# Mutating a nanobody against a RelE/ParE family toxin

The target was a type II toxin-antitoxin system RelE/ParE family toxin from Pseudomonadota.

Target sequence: MQSFYPETFERDMACTEAEWLLWLPRAVGAHPYQVTGSQAQVSLGAGRLQLAWRVEPPRVIALMRLPRLALRFAFSGVSEEQRHVFMKRFDLYTQRGGG

Starting nanobody, numbered sequentially along the chain: QVQLQESGGGLVQAGGSLRLSCAASGRTSSLKAMGWFRQAPGKEREFVAAIEPDWGITKYVDSVKGRFTISRDNSKNTVYLEMNSLKPEDTAVYYCGATEKLTGGTDDPSVYDYWGQGTQVTVSS

Predicted starting complex, target first:
């Protein structure tokens, strides 16, 4: 778990898009959100988080094809402490498929 | 290394619409953000809208939300600003900016390394 989260950053997730979309409601918790295409907008009090993702070519390791999904985070109007609190929950609910 | 060319400005009556374009040429594959800023006479340059071409993430100043839409073409080298329900307060020179490195928020003009020459938008009552 990171101890500091900047306003924007990226992750390489070891999951399919279907898995990511299944995790997303739990990862954002009670925060209102809306999904449009390959993006989501999450309300965080007076601020927000924009999520954008794209499916990457699978990673091939020996006999396995591992799914990959690139995920971009862009926080606006969200303090570092609030980002940390949010990401603590987010990471907990995406850890099994997260990078 | 990157050149920006704005187009689409002009004179329009209040309530009307305009579409601005900003075409980037040169080493465009490295661009991380493109944005629109505007400057009215006697005022500081104001953030209007920005997009991260690679991700499609957008940001708008509150005064234009619901009226303006920023978008990109499939090549990600051209961004558009669709301006609807124009008001006299929108009158300004509109500048396109671009950056190869996001060192801050896309609404911060100091983040942008390249600028176009600007295009005049005049909204008459």
């Amino acid at each position: 778990m990171q101890s500091f989260y900047p306003e924007t950053f990226e992750r390489d997730m070891a999951c399919t898009e279907a898995e990511w979309l299944l995790w997303l409601p739990r990862a954002v918790g009670a925060h209102p959100y809306q999904v449009t295409g390959s993006q989501a907008q999450v309300s965080l009090g007076a601020g927000r988080l924009q999520l954008a993702w794209r499916v990457e070519p699978p990673r091939v390791i020996a006999l396995m094809r591992l799914p990959r999904l690139a995920l971009r985070f862009a926080f606006s109007g969200v303090s570092e402490e609030q980002r940390h609190v949010f990401m603590k929950r987010f990471d907990l609910y995406t850890q099994r498929g997260g990078g | 290394q990157v050149q920006l060319q704005e187009s689409g400005g002009g004179l329009v009556q209040a309530g009307g619409s305009l579409r601005l374009s900003c075409a980037a040429s040169g080493r465009t594959s490295s661009l991380k953000a493109m944005g629109w800023f505007r400057q009215a006479p006697g005022k500081e340059r104001e953030f209007v809208a920005a997009i991260e071409p690679d991700w499609g993430i957008t940001k708008y100043v509150d005064s234009v939300k619901g009226r303006f839409t920023i978008s990109r073409d499939n090549s990600k080298n051209t961004v558009y600003l669709e301006m609807n329900s124009l008001k006299p307060e929108d009158t300004a020179v509109y500048y396109c900016g671009a950056t190869e490195k996001l060192t801050g928020g896309t609404d911060d003009p100091s983040v942008y390394d390249y600028w176009g020459q600007g295009t005049q938008v005049t909204v008459s009552s």

Nothing was measured: every structure and outcome described here came from computational prediction.

## 1. p.Gly105Ser

With p.Gly105Ser in place, the nanobody was predicted to bind about as well as the starting design. Gly105, in the binder's CDR3 loop, had made no consistent contact, and the serine only grazed target Glu7. Elsewhere, binder Lys59 lost its hydrogen bond to target Ser76. The new hydroxyl had found no firm partner, and the starting design remained the parent, the best design so far and the basis for the next candidate.

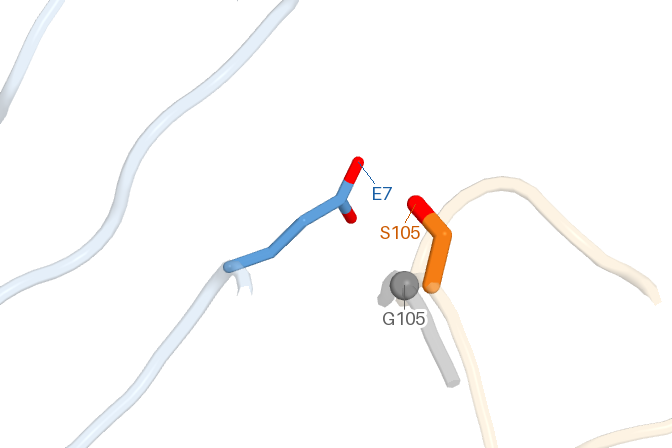
Binder p.Gly105Ser near target Glu7, with the old side chain in gray, the new one in orange and target residues in blue. The close-ups each come from a single predicted structure, whose polar contacts are dashed; some don't hold up in repeat predictions, and the text doesn't count them.

## 2. p.Asp54Gln/p.Trp55Ile/p.Gly56Asn

According to the model, p.Asp54Gln/p.Trp55Ile/p.Gly56Asn probably lowered affinity sharply. The candidate could not be placed reliably on the target and was discarded.

In the parent's CDR2, Trp55 lay against target Glu10, Ala52, Trp53, Arg54, Ala70 and Arg72, and hydrogen-bonded to Glu10. Its backbone and that of Gly56 bonded to target Gln39, while Asp54 only brushed target Arg54. Isoleucine has neither the broad face of an indole nor its NH donor, which made the loss of tryptophan a reasonable suspect, although simultaneous mutations could not establish that.

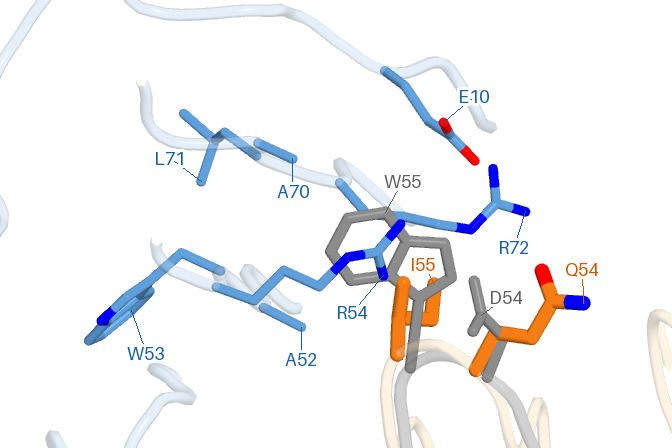
Binder p.Trp55Ile and p.Asp54Gln laid onto the parent's pose, with target Glu10, Ala52, Trp53, Arg54, Ala70, Leu71 and Arg72.

## 3. p.Ile57Phe

The prediction for p.Ile57Phe suggested poorer binding. Ile57, in CDR2, had rested against Gln50, Ala52, Arg72 and Ala74 on the target's strands, whereas the phenylalanine version had no dependable binding mode. Both residues are hydrophobic, so shape was the likelier problem: a rigid aromatic ring may not have fitted where a branched aliphatic chain did. The parent kept its isoleucine.

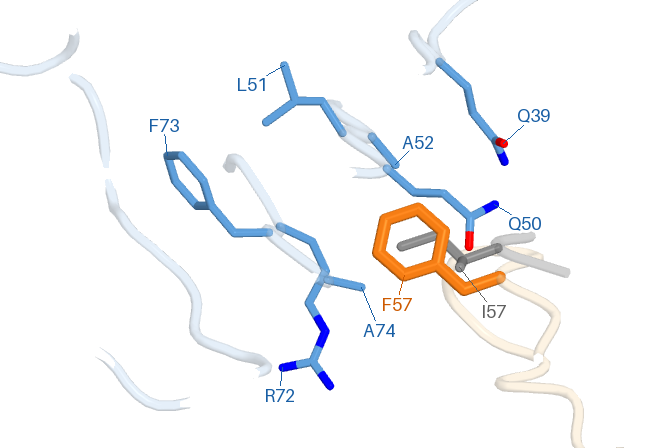
Binder p.Ile57Phe among target residues including Gln39, Gln50, Ala52, Arg72 and Ala74.

## 4. p.Lys59Thr/p.Leu102Asp/p.Gly105Ser

The variant p.Lys59Thr/p.Leu102Asp/p.Gly105Ser brought a large gain in predicted affinity. In CDR3, Leu102 had scarcely reached target Arg72. Aspartate formed a salt bridge with that arginine, and also packed against and hydrogen-bonded to target Thr8. In CDR2, Thr59 bonded to target Gln50, and target Ser76, formerly the partner of Lys59, now bonded to binder Ser105.

The changes spread further. Target Arg48 gained a backbone hydrogen bond with binder Gly104 and a salt bridge with binder Asp107, and no longer sat near the like charge of framework Lys65. Binder Asp54 gained a backbone hydrogen bond with target Arg54, while Ile57 lost contact with target Ala74.

Pairing carboxylates with arginines made chemical sense, but no single mutation could take the credit. Ser105 had made little difference alone, so any benefit from it presumably depended on its companions. This candidate became the parent.

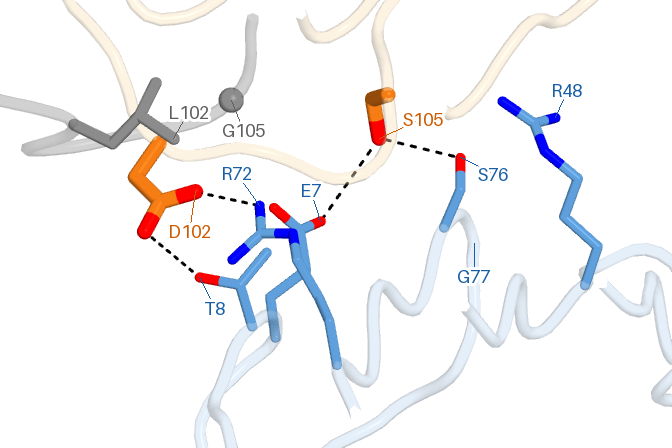
Binder p.Leu102Asp and p.Gly105Ser with target Glu7, Thr8, Arg48, Arg72, Ser76 and Gly77.

## 5. p.Trp55Ile/p.Thr59Ser/p.Thr103Lys

For p.Trp55Ile/p.Thr59Ser/p.Thr103Lys, modelled binding deteriorated greatly relative to the parent, and no trustworthy complex emerged. The mutations removed the broad packing of Trp55, which now included target Leu71, and altered the residues hydrogen-bonding to target Gln50 (Thr59) and Glu7 (Thr103). Serine retains a hydroxyl and lysine could in principle pair with glutamate, so suspicion again fell on the missing indole, without proof. None of these mutations was kept.

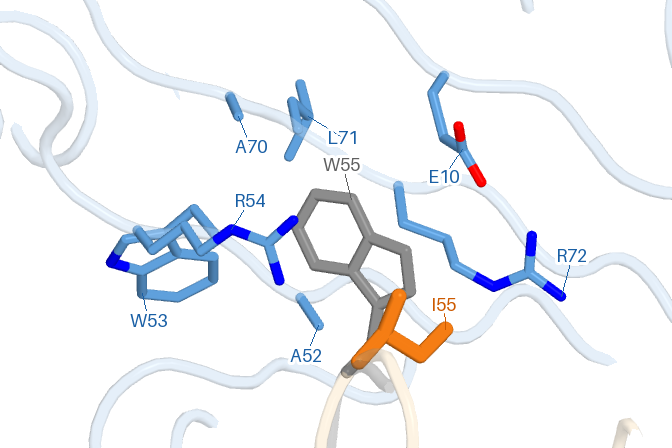
Binder p.Trp55Ile laid onto the parent's pose, with target Glu10, Ala52, Trp53, Arg54, Ala70, Leu71 and Arg72.

## 6. p.Asp102Trp

Judged against the parent, p.Asp102Trp conferred much weaker predicted binding, and the model could not settle on a pose. Aspartate had bridged to target Arg72 while hydrogen-bonding to target Thr8. Tryptophan can stack on an arginine, but it is uncharged and far bulkier. This single mutation suggested that the site favored a compact carboxylate, though it did not separate charge from size. Asp102 stayed.

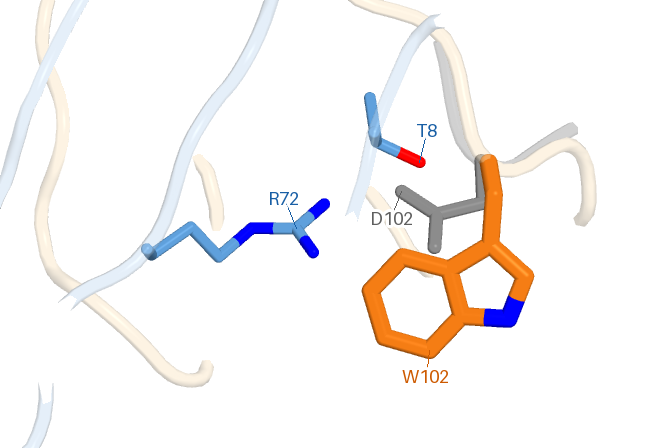
Binder p.Asp102Trp beside target Thr8 and Arg72.

## 7. p.Thr58His

Carrying p.Thr58His, the nanobody was expected to bind much as the parent did. Thr58, in CDR2, had made a backbone hydrogen bond with target Gln50, whereas histidine only skimmed target Gln39. Binder Ile57 traded packing on target Arg72 for Gln39, and Thr103 gained a backbone bond with Arg72. Meanwhile, Trp55 lost contact with target Leu71 and Asp102 lost its hydrogen bond to target Thr8. These shifts may have roughly cancelled, and the parent was retained.

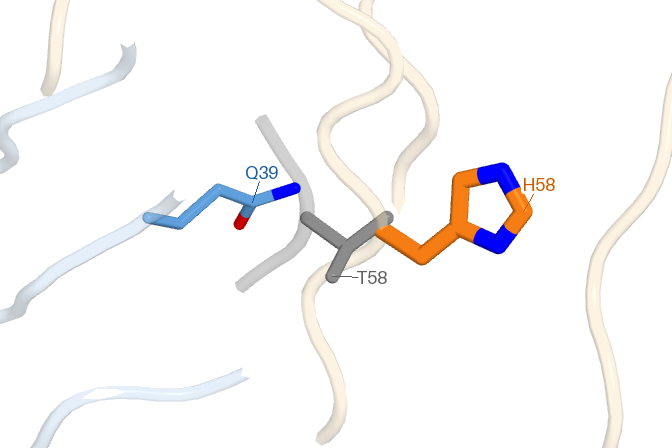
Binder p.Thr58His next to target Gln39.

## 8. p.Asp54Asn/p.Thr59Lys/p.Asp102Trp

In the model, p.Asp54Asn/p.Thr59Lys/p.Asp102Trp probably cost a great deal of affinity, leaving no credible docked structure. Asp54 had bonded to target Arg54 through backbone, an interaction asparagine could in principle preserve. Restoring Lys59 removed the threonine that bonded to target Gln50, and Trp102 removed the salt bridge to target Arg72. Since Trp102 alone had already been very damaging, the result said little about the other mutations. The candidate was set aside.

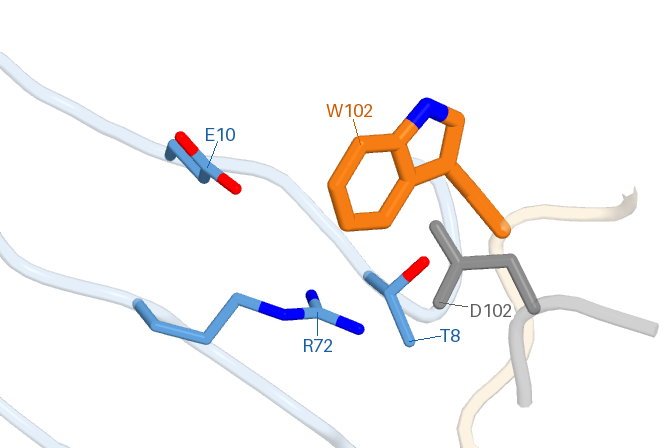
Binder p.Asp102Trp with target Thr8, Glu10 and Arg72.

## 9. p.Ile57Leu

The calculation for p.Ile57Leu pointed to better binding. Leucine kept the packing on target Gln50 and Ala52 but exchanged Arg72 for Gln39. Neighboring Thr58 gained a backbone hydrogen bond with target Gln39, while binder Trp55 lost contact with target Trp53.

Leucine is the same size as isoleucine but branches one carbon farther from the backbone. That shape may have let CDR2 settle toward Gln39 without the bulk of phenylalanine. Leu57 was carried into the new parent.

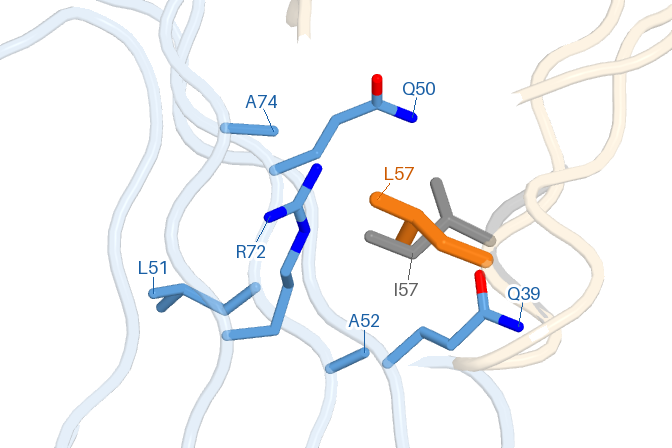
Binder p.Ile57Leu with target Gln39, Gln50, Leu51, Ala52, Arg72 and Ala74.

## 10. p.Thr103Ser

The variant p.Thr103Ser left predicted affinity about level. In this parent, Thr103 of CDR3 touched target Glu7 and Thr8 only lightly, and serine did the same. Binder Trp55 regained its packing on target Trp53, with no evident benefit. The threonine's methyl group apparently contributed little, and the parent was unchanged.

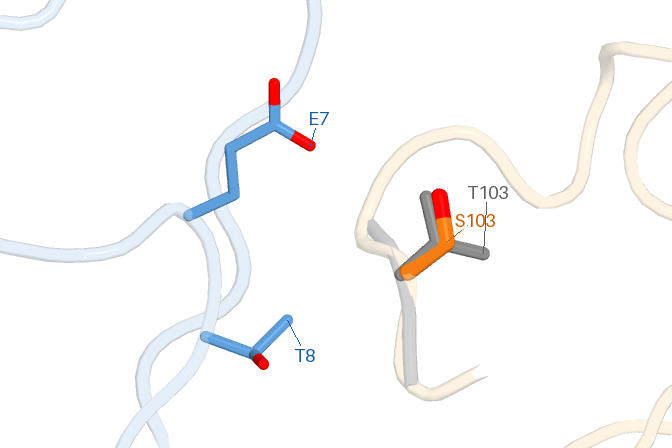
Binder p.Thr103Ser near target Glu7 and Thr8.

## 11. p.Leu57Pro

With p.Leu57Pro, computed binding fell far below the parent's, and the nanobody's position became uncertain. Leucine had packed against target Gln39, Gln50 and Ala52. Proline has a shorter reach, lacks a backbone NH and restricts the chain's conformation. It may therefore have both removed packing and disturbed the backbone hydrogen bonds of the adjacent binder residues. Leu57 was retained.

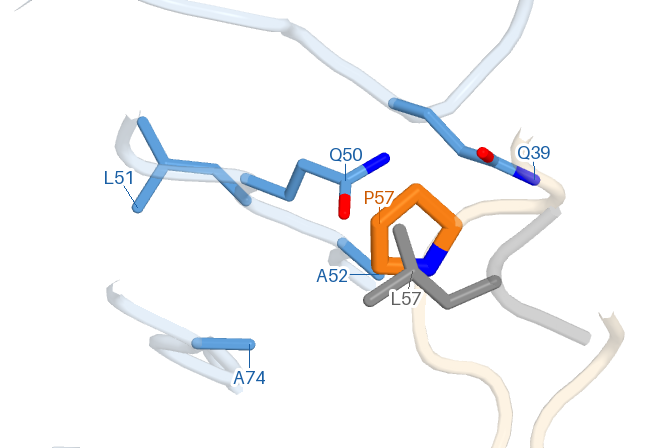
Binder p.Leu57Pro laid onto the parent's pose, with target Gln39, Gln50, Leu51, Ala52 and Ala74.

## 12. p.Pro109Glu

Set beside the parent, p.Pro109Glu conferred no appreciable change in predicted binding. Neither residue at this CDR3 position made lasting contact with the target. An added negative charge seemed to offer nothing without a partner in reach, even against a target presenting several arginines. The mutation was not adopted.

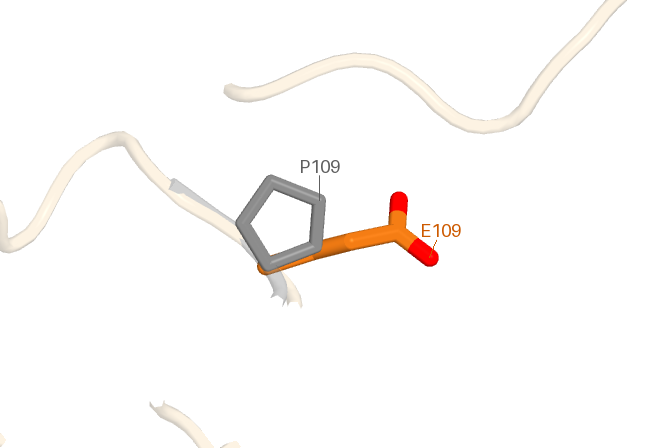
Binder p.Pro109Glu, with no target residue close enough to be drawn.

## 13. p.Gly56Asn

With p.Gly56Asn in place, the nanobody was predicted to bind better. Gly56 had made a backbone hydrogen bond with target Gln39, whereas asparagine only just reached that residue. However, binder Thr58 gained a side-chain hydrogen bond to Gln39.

The contacts did not fully explain the improvement. Asparagine tolerates turn conformations often occupied by glycine, so it may have subtly reshaped CDR2. This candidate became the parent, showing that a mutation from a poor combination, here candidate 2, could help on its own in another background.

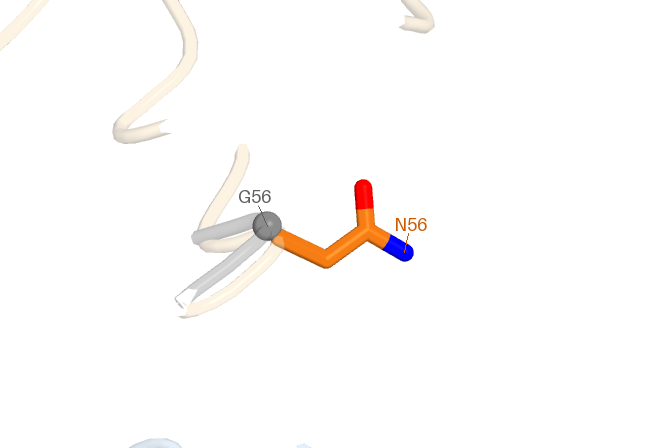
Binder p.Gly56Asn, with no target residue near enough to appear.

## 14. p.Asp102Trp

Applied to the new parent, p.Asp102Trp probably lowered affinity steeply, according to the model. This time there was a pose to inspect. Tryptophan packed on target Arg72, but the salt bridge and the contacts with target Thr8 were gone.

The mutation also removed the aspartate's unfavorable proximity to target Glu10, and binder Trp55 gained a hydrogen bond to Glu10 and packing on target Trp53. These gains evidently did not compensate, suggesting that the aspartate's interactions outweighed its nearby repulsion. Asp102 was kept.

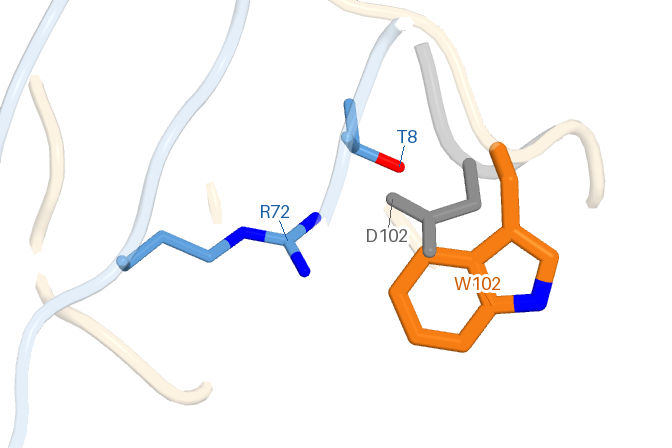
Binder p.Asp102Trp with target Thr8 and Arg72.

## 15. p.Trp55Leu

Modelling p.Trp55Leu suggested far poorer binding, with no convincing arrangement of the complex. Trp55 had covered target Glu10, Ala52, Arg54, Ala70, Leu71 and Arg72. Leucine preserved hydrophobicity but probably could not span that patch or lie flat against the arginine side chains. This mutation isolated position 55 and supported the suspicion raised by both Ile55 candidates. The tryptophan remained.

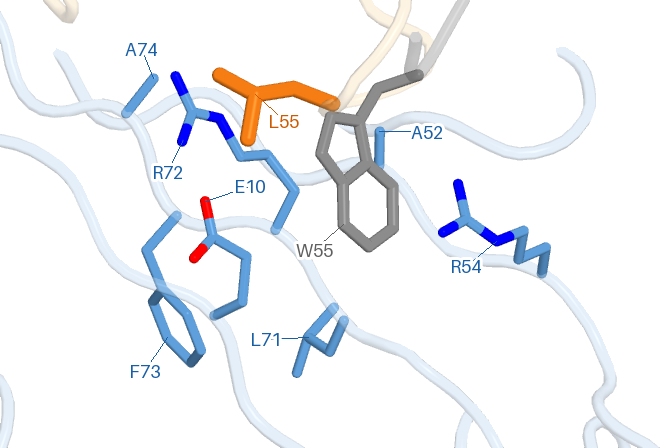
Binder p.Trp55Leu laid onto the parent's pose, with target residues including Glu10, Ala52, Arg54, Leu71 and Arg72.

## 16. p.Leu57Phe/p.Gly104Leu/p.Ser105Asp

The variant p.Leu57Phe/p.Gly104Leu/p.Ser105Asp suffered a large loss of predicted affinity and could not be docked with confidence. Phenylalanine, already unfavorable alone, replaced the leucine resting on target Gln39, Gln50 and Ala52. Leu104 added bulk where glycine had made a backbone hydrogen bond with target Arg48, and Asp105 put a charge where serine had bonded to target Ser76. Any of these could have contributed, and none was carried forward.

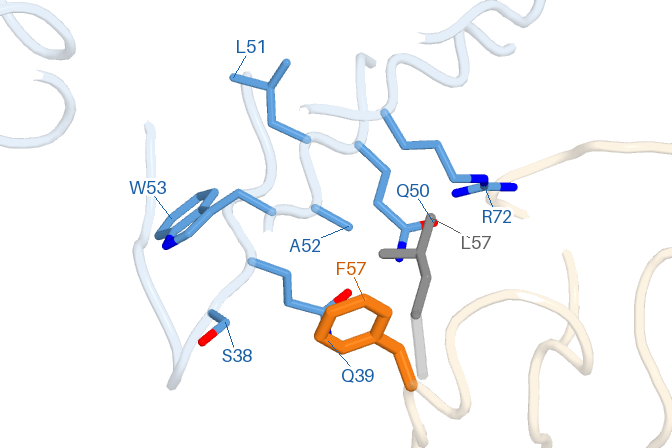
Binder p.Leu57Phe among target residues including Gln39, Gln50, Ala52, Trp53 and Arg72.

## 17. p.Asp54Gln

For p.Asp54Gln, predicted binding stayed essentially at the parent's level. Glutamine preserved the backbone hydrogen bond with target Arg54, so the aspartate's charge appeared dispensable here. With Gln54 tolerated and Asn56 helpful in later backgrounds, Ile55 stood as the likeliest cause of candidate 2's decline. The parent was retained.

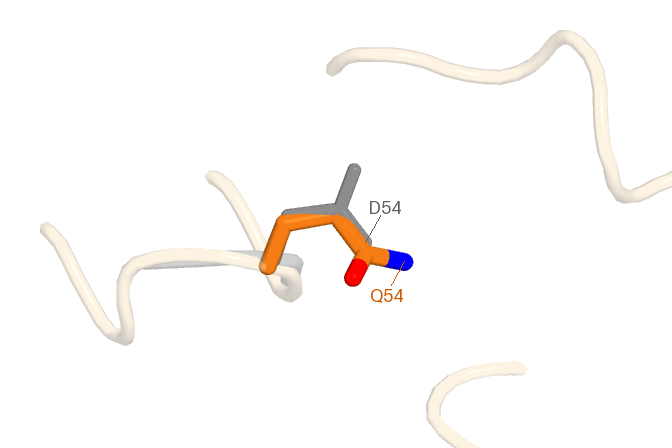
Binder p.Asp54Gln, with no target residue within drawing range.

## What this target wants from a binder

The best design was candidate 13, which differed from the start by p.Gly56Asn/p.Ile57Leu/p.Lys59Thr/p.Leu102Asp/p.Gly105Ser. It was predicted to bind far better, with a confidently modelled interface.

Final sequence: QVQLQESGGGLVQAGGSLRLSCAASGRTSSLKAMGWFRQAPGKEREFVAAIEPDWNLTTYVDSVKGRFTISRDNSKNTVYLEMNSLKPEDTAVYYCGATEKDTGSTDDPSVYDYWGQGTQVTVSS

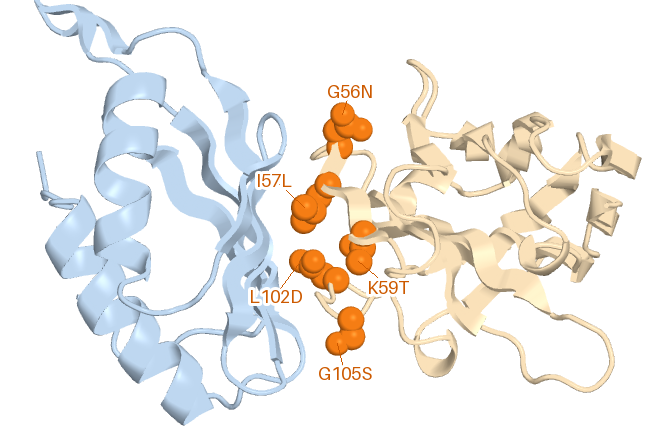
The whole final complex, with the target in pale blue, the binder in pale orange and side chains that differ from the start as orange spheres.

In CDR2, the predictions favored a broad aromatic at binder position 55, with tryptophan covering the patch around target Ala52, Arg54 and Arg72. Position 57 preferred a medium aliphatic chain, leucine over isoleucine, against target Gln39, Gln50 and Ala52. Asparagine was favored over glycine at 56, perhaps indirectly. Thr58 and Thr59 supplied hydrogen bonds to the target's glutamines, although histidine was tolerated at 58.

The favored design also met the target's arginines with carboxylates: binder Glu52 and Asp102 paired with Arg72, and Asp107 with Arg48. Of these, only Asp102 was probed directly, and the results pointed to a small acidic residue that could also reach target Thr8. Binder Gly104 and Ser105 bonded to target Arg48 and Ser76, though their individual value remained unresolved.

Glutamine at 54, serine at 103 and glutamate at 109 made little difference. The predictions argued against smaller aliphatic residues at 55, phenylalanine or proline at 57, and tryptophan in place of the aspartate at 102.